Scientist: The target is the MobA-like NTP transferase domain-containing protein from Chloroflexota.
Target sequence: MISAIILAAGQSIRMRQPKLLMPWGETKVIRRVVDSVMEGGIKDICVITGSLHNEIIKVLADSPVRIQQNEDYANGEMLTSVQVGLHSLSDVSEAALIVLGDQPQIKPEVTREIIDRYQKTHYPIIIPSYKMHRGHPWLVEKSMWPFILKLTRPDTLRTFLSISEDKIDYITVNTPSILQDLDTQEDYQHYKP
Starting binder, our first baseline: DDDDDDDDRFRRFLRELMRRYPLFRRFFGDDGGDFSERELEEIWAQLNAFNRERRERGDRSSAVDRAFARMQRELMRRREAQ

Co-folded model of the target and the binder:
């Protein structure tokens, strides 16, 4: 079974609004991300929250997802949110898809391609690229989770990638959506449906 | 013994790669290797497709995995220099 960890503990400093709760067509940013992952074929989904924990619970009330707060969210580190997510996964999970909560543009086909490539090659880490720029989401096989879980400050997820370079398969996708996150109001206005 | 097997697998990997994809002969042979963004993307796609086929056949050589990673890193470095 492949699980997903959706990172939703970041702060929306540049937008001056809680970006994950902003409208996205008929829904909200975070809900679109969750729905995209489910449409990609993942049934076991854990959303890692921070300051917006209660609001995200409300938005996702009808979604078949688990929600876990990263109690250390005030320190603003992506690494600790991934570690909380990995600790929450069941023993039957064989790989985790690490997903950013602020990328509602990512097509479900990207998730399907990552899963298919993992099943065919069994590379421990699979990362999508567009025009040779790596993006998200990342698939990380269970065999690699201890290397993430052992990291402490000042280590980051980039530290994990640097020590794991020979374990990474980069797949080429034909969509820039894997590079597109919502950092500013201009991003939101540009990419909103 | 493992080193000898790895060296043979690595040489075979390179030989097949260059035989199948002429752009790699230029990539390894030209010191000035000025590739357009389109050419780098083509080399990237070919390298990844070649390695995918290797892994799908069950070839799990660590030496080839390391060589593949070095080539990916070099291609990304050249792309960023564009």
């Amino acid at each position: 079974m492949i699980s997903a960890i959706i990172l939703a503990a970041g702060q929306s400093i540049r937008m001056r609004q809680p970006k994950l709760l902003m409208p996205w067509g008929e829904t909200k940013v975070i809900r679109r991300v969750v729905d995209s992952v489910m449409e990609g074929g993942i049934k076991d989904i854990c959303v890692i929250t921070g300051s917006l924990h209660n609001e995200i619970i409300k938005v996702l009330a009808d979604s078949p997802v688990r929600i876990q707060q990263n109690e250390d969210y005030a320190n603003g580190e992506m690494l600790t949110s991934v570690q909380v997510g990995l600790h929450s996964l069941s023993d039957v999970s064989e790989a985790a898809l690490i997903v950013l909560g602020d990328q509602p543009q990512i097509k479900p086909e990207v998730t399907r391609e990552i899963i298919d490539r993992y099943q065919k090659t069994h590379y421990p880490i699979i990362i999508p690229s567009y025009k040779m720029h790596r993006g998200h989401p990342w698939l990380v096989e269970k065999s690699m989770w201890p290397f993430i879980l052992k990291l402490t400050r000042p280590d980051t997820l980039r530290t994990f990638l640097s020590i794991s370079e020979d374990k990474i398969d980069y797949i080429t996708v034909n969509t820039p959506s894997i590079l597109q996150d919502l950092d500013t109001q201009e991003d939101y206005q540009h990419y909103k449906p | 013994d493992d080193d000898d097997d790895d060296d043979d697998r690595f040489r075979r990997f390179l030989r097949e790669l260059m035989r199948r994809y002429p752009l790699f002969r230029r990539f390894f042979g030209d010191d000035g290797g000025d590739f357009s963004e389109r050419e780098l993307e083509e080399i990237w796609a070919q390298l990844n497709a070649f390695n995918r086929e290797r892994r799908e056949r069950g070839d799990r050589s660590s030496a080839v995995d390391r060589a593949f990673a070095r080539m990916q890193r070099e291609l990304m470095r050249r792309r960023e220099a564009q």
The structures are computed, and each reported effect on binding rests on a computational interface score, not on an experiment.

Scientist: The first design makes two edits on the binder's helix 3 and helix 4, N51->W and A69->H. Are they harmful or helpful together?

Colleague: Harmful, by prediction, so the baseline stays as it is. In the baseline, the binder's N51 hydrogen-bonds to the target's Y123, and its A69 sits against the target's D166. With both edits the model settles on no reliable arrangement, so there are no new contacts to read. Two bulky rings replacing small side chains may be hard to fit, but the pair can't be separated.

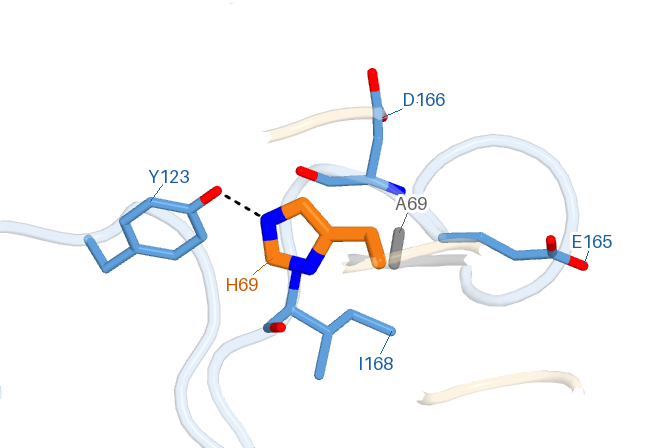
A69->H in close-up, with the old side chain gray, the new one orange, and the target's Y123, E165, D166 and I168 blue. Each close-up shows one of several predicted models, with close polar atoms joined by dashes; the description keeps to bonds found in a majority of the models.

Scientist: Next, W44->F and N51->R, both on helix 3. True or false: this design is expected to outperform the baseline in binding the target?

Colleague: True, it is predicted to outperform it, and both edits carry forward. W44 hydrogen-bonds to the target's S129 and T172 and lies against its M132 and Y170. F44 gives up the hydrogen bonds but keeps both of those neighbors. R51's side chain bonds to the backbone of D166, while its own backbone bonds to Y123. L40 loses its contact with M132. Perhaps arginine's longer, polar side chain makes up for the lost bonds, though the two edits arrive together and neither can claim the gain.

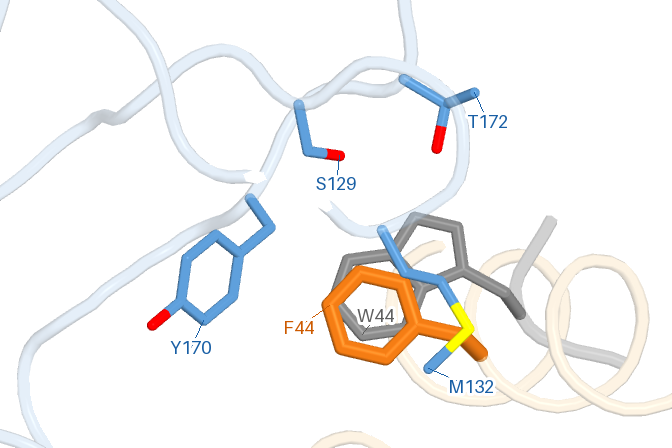
W44->F in close-up, with the target's S129, M132, Y170 and T172.

Scientist: On helix 4, Q72->T. Does it reduce the predicted hold on the target?

Colleague: No, the hold is predicted to become firmer, and T72 joins the baseline. Q72 only grazes the target's Y170, whereas T72 rests against it properly. A smaller, less polar side chain may simply suit that aromatic ring better. This edit is alone, so the gain is its own.

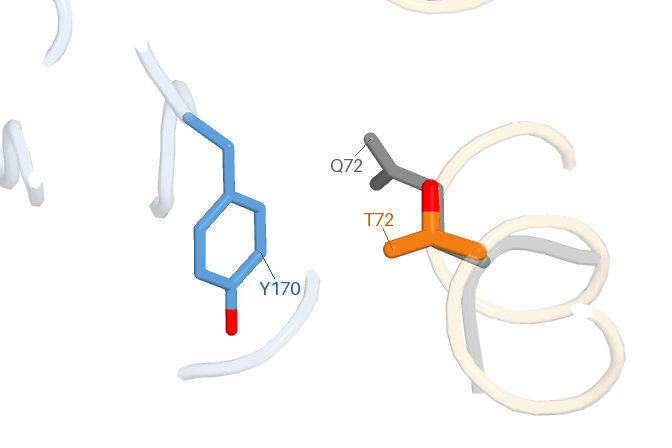
Q72->T in close-up, with the target's Y170.

Scientist: Two more on helix 4: M76->F and R79->Y. Is this design a poorer predicted binder than the baseline?

Colleague: No, an equivalent one by prediction, and the baseline is kept. M76 touches the target's Y170; F76 touches M132 and R134 as well. R79 lies on M132; Y79 does too, adding H133 and a side-chain hydrogen bond to the backbone of K131. The extra contacts bring no predicted gain, and nothing in them says why.

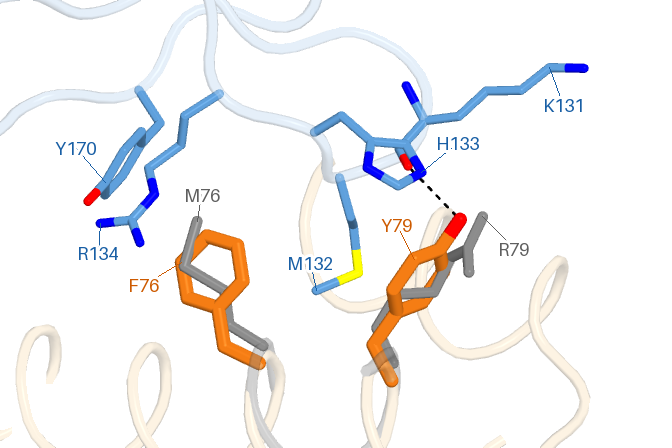
R79->Y and M76->F in close-up, with the target's K131, M132, H133, R134 and Y170.

Scientist: Back on helix 3, R55->H. Harmful or helpful?

Colleague: Harmful, according to the prediction, so R55 stays. Its side chain hydrogen-bonds to the backbone of the target's T121 and H122 and lies against T121 and Y123. H55 keeps the T121 bond and the packing but loses the bond to H122. N48 gains a bond to the backbone of Y170, evidently not enough to compensate. Histidine is shorter than arginine and less reliably charged, which may weaken its grip on this loop.

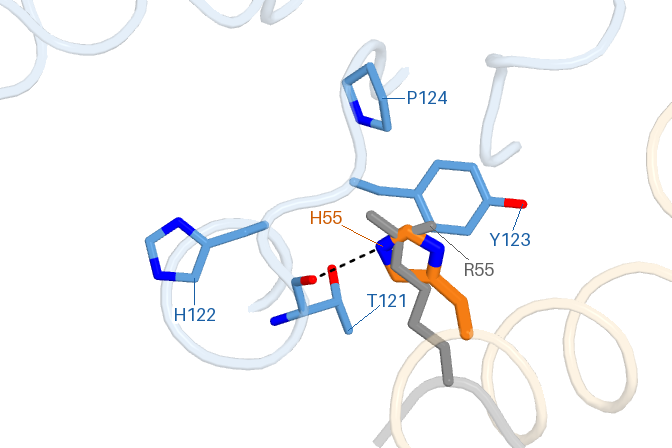
R55->H in close-up, with the target's T121, H122, Y123 and P124.

Scientist: What about N48->Q, also on helix 3? True or false: it is predicted to bind better than the baseline?

Colleague: False, the two are predicted to tie, and N48 remains. N48 brushes the target's D169 and Y170; Q48 makes fuller contact with Y170 but no longer reaches D169. Both side chains are polar and uncharged, which may be why so little changes.

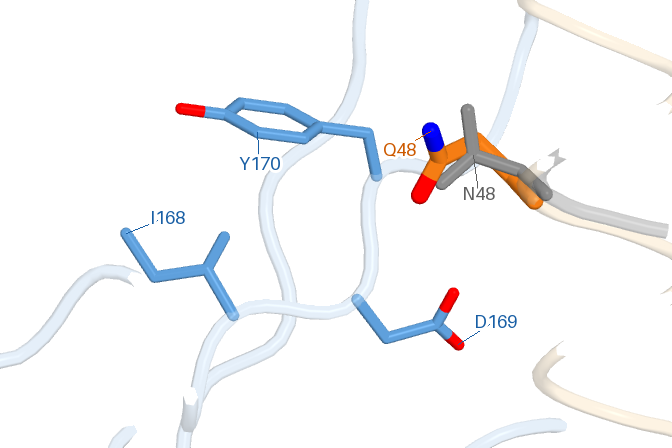
N48->Q in close-up, with the target's I168, D169 and Y170.

Scientist: Position 79 again, near the end of helix 4, now as R79->E. Does that reduce the predicted hold?

Colleague: Yes, the hold is predicted to be reduced, and R79 is retained. E79 still lies on the target's M132 and gains a hydrogen bond to H133, while F68 elsewhere on the binder picks up Y170. On contacts alone this looks like an improvement, so they don't explain the loss.

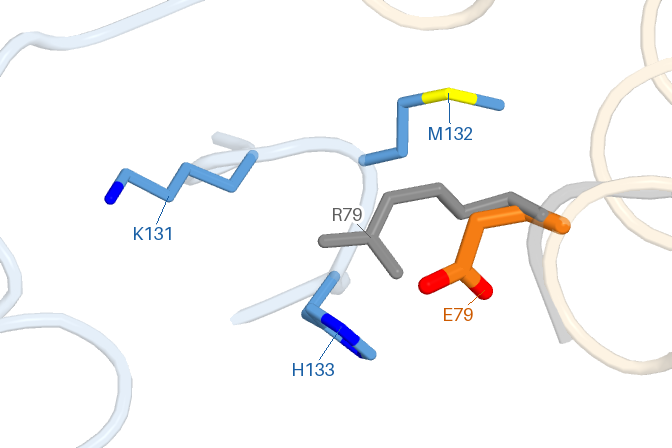
R79->E in close-up, with the target's K131, M132 and H133.

Scientist: Two helix 3 edits: L40->F and R51->I. Is this a poorer predicted binder than the baseline?

Colleague: Yes, a much poorer one by prediction, and neither edit is kept. L40 hardly meets the target's M132. R51 does far more: it hydrogen-bonds to Y123, lies against it, and bonds to the backbone of D166 and I168. With the edits, the model finds no dependable placement. Isoleucine's side chain can't form hydrogen bonds, a likely part of the problem, though L40->F may contribute.

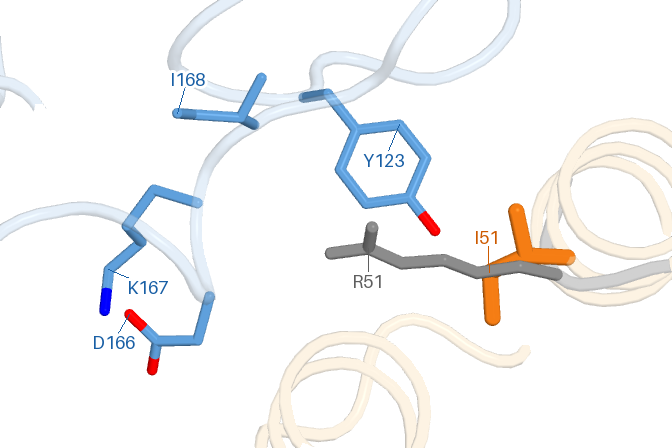
R51->I in close-up, laid onto the earlier design's pose, with the target's Y123, D166, K167 and I168.

Scientist: L75->Y, on helix 4. Harmful or helpful?

Colleague: Very harmful, the prediction says, so L75 stays. It has only marginal contact with the target's M132, yet the edited complex has no trustworthy modelled pose. Tyrosine is larger and more polar than leucine and may not be tolerated here, but such a slight contact can't account for so large a drop.

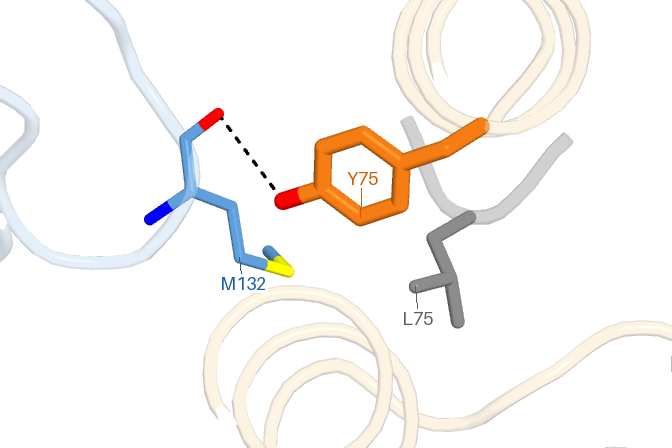
L75->Y in close-up, with the target's M132.

Scientist: Position 55 once more, with R55->L. True or false: it is predicted to outperform the baseline?

Colleague: False, it is predicted to underperform, and R55 stays. L55 still lies against the target's T121 and Y123 but loses both hydrogen bonds to the backbone of T121 and H122, as a side chain with no polar group must. R60 now bonds to the backbone of T121 and L40 touches M132, while R51 loses its bond to the backbone of D166 and E56 its contact with T121. The lost hydrogen bonds seem the likeliest cause.

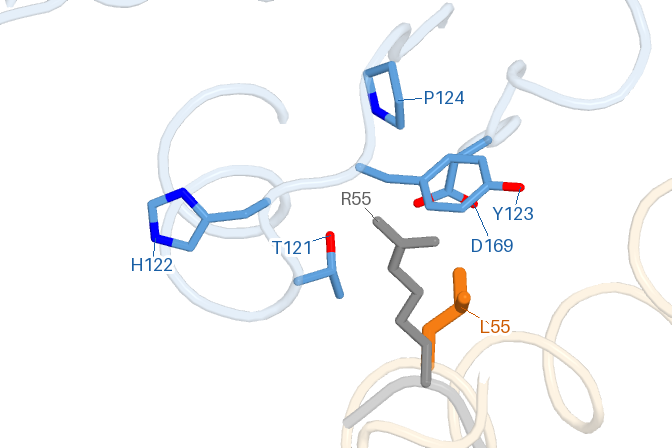
R55->L in close-up, with the target's T121, H122, Y123, P124 and D169.

Scientist: At the start of helix 4, D65->Q. Does it reduce the predicted hold?

Colleague: Yes, the hold is predicted to be reduced, so D65 is kept. That is puzzling: D65 sits against the target's D166, another acid, whereas Q65 is neutral and hydrogen-bonds to Y123. The contacts offer no explanation.

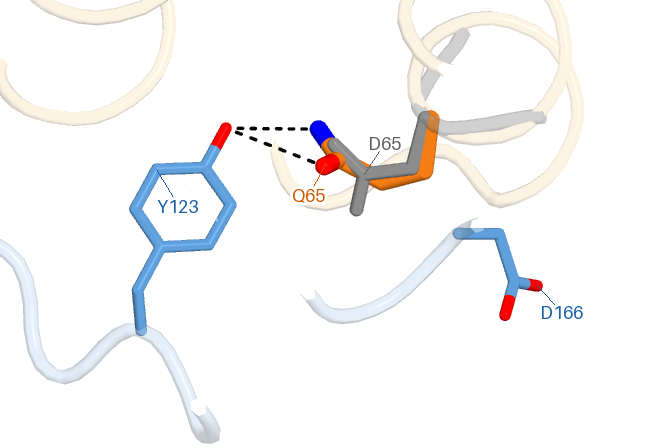
D65->Q in close-up, with the target's Y123 and D166.

Scientist: F44->L on helix 3 with R79->K on helix 4. Is this a poorer predicted binder than the baseline?

Colleague: Yes, far poorer by prediction, and the baseline is unchanged. F44 lies on the target's M132 and Y170, and R79 on M132. The edited pair gives no settled pose. Leucine has no aromatic ring to offer Y170, which may matter, but the effect can't be divided between the edits.

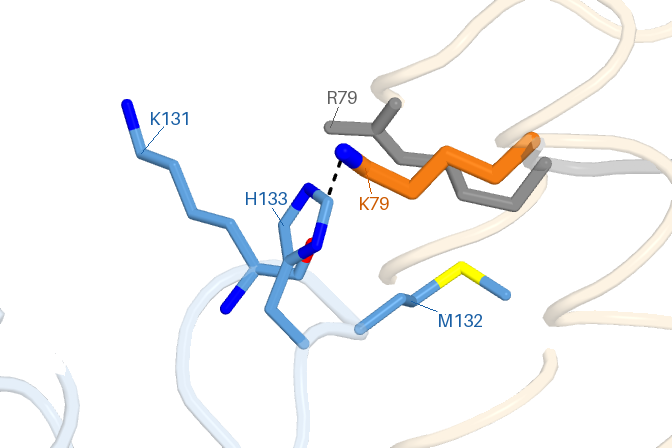
R79->K in close-up, with the target's K131, M132 and H133.

Scientist: R15->A on helix 1 and R73->K on helix 4. Harmful or helpful?

Colleague: Helpful, by prediction, and both edits enter the baseline. Position 15 has no steady contact with the target before or after. K73 keeps R73's salt bridge with the target's E165 and also lies against it. R60 gains contact with H122, while A69 loses E165. Keeping a positive charge beside E165 fits the result, but the gain can't be assigned to either edit.

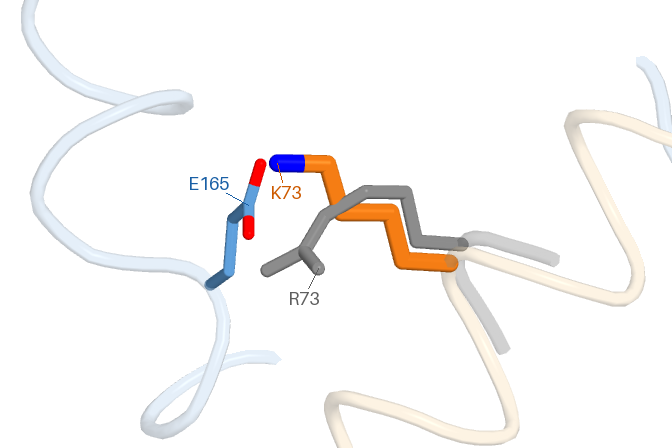
R73->K in close-up, with the target's E165.

Scientist: R55->H returns, now with D65->S. True or false: this design is predicted to outperform the baseline?

Colleague: False, it is predicted to fall far short, so R55 and D65 both stay. H55 keeps its neighbors T121 and Y123 and both bonds to the backbone of T121 and H122. In this baseline D65 hydrogen-bonds to the target's Y123 and lies against it; S65 merely grazes D166. R51's backbone and R54 also lose their bonds to Y123, and E56 loses K120. Against that, N48 bonds to the backbone of Y170, R51 touches D166 and A69 touches E165. The weakened hold on Y123 is a plausible cause, though the edits act together.

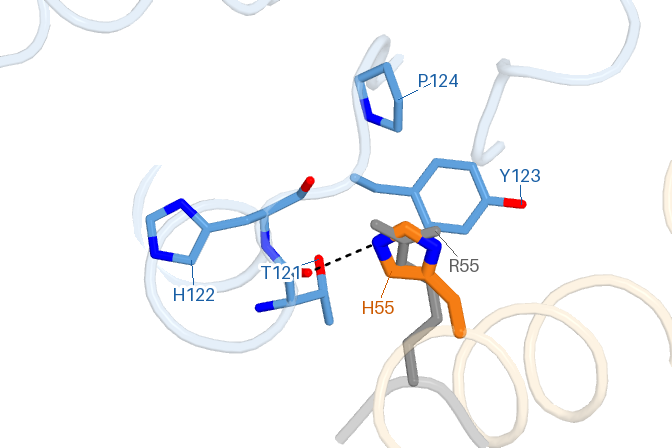
R55->H in close-up, with the target's T121, H122, Y123 and P124.

Scientist: F44->V with R79->S. Does this pair reduce the predicted hold?

Colleague: Yes, the predicted hold is greatly reduced, and the baseline stands. F44 covers the target's M132 and Y170; R79 lies on M132 and bonds to the backbone of K131. With V44 and S79 no convincing pose emerges. Both replacements are smaller, so they may leave M132 poorly covered, but the two can't be told apart.

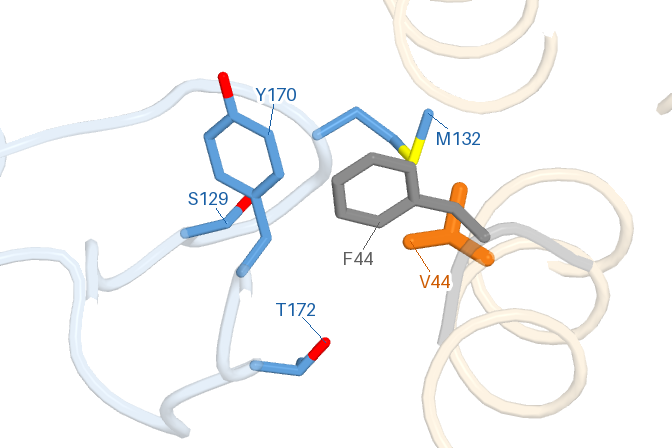
F44->V in close-up, with the target's S129, M132, Y170 and T172.

Scientist: Which design is best overall?

Colleague: The one carrying W44->F, N51->R, Q72->T, R15->A and R73->K, predicted to be far better than the start. Whether it really binds is unknown.
Final binder: DDDDDDDDRFRRFLAELMRRYPLFRRFFGDDGGDFSERELEEIFAQLNAFRRERRERGDRSSAVDRAFARMTKELMRRREAQ

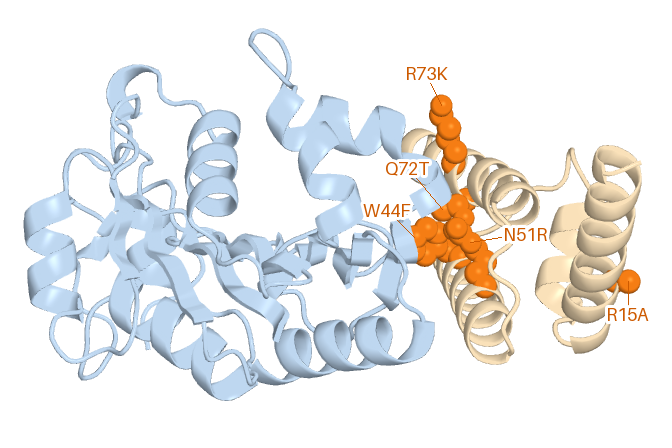
The whole final complex, with the target pale blue, the binder pale orange, and the side chains that differ from the start as orange spheres.

Scientist: So what does this target want from a binder?

Colleague: The predictions favor arginine at 55, the clearest lesson: histidine and leucine each do worse alone. Its partners are the backbone of T121 and H122. They favor aspartate at 65, near Y123 and D166, over glutamine, and probably over serine. Threonine at 72 beats glutamine against Y170, and leucine should stay at 75.

Other lessons come from paired edits and are less certain. At 44, an aromatic side chain looks right for M132 and Y170; leucine and valine appear only in designs that fail badly. At 51, arginine suits Y123 and the backbone of D166 and I168, while tryptophan and isoleucine appear only in losing pairs. At 73, a positive charge should face E165, and lysine is in the best design. At 79, arginine is the safe choice: glutamate is worse alone, tyrosine ties alongside M76->F, and lysine and serine occur only in poor pairs. Position 48 accepts asparagine or glutamine equally.

The thing to avoid is judging an edit by its contact count: R79->E and D65->Q each gain a hydrogen bond, yet both are predicted to bind worse.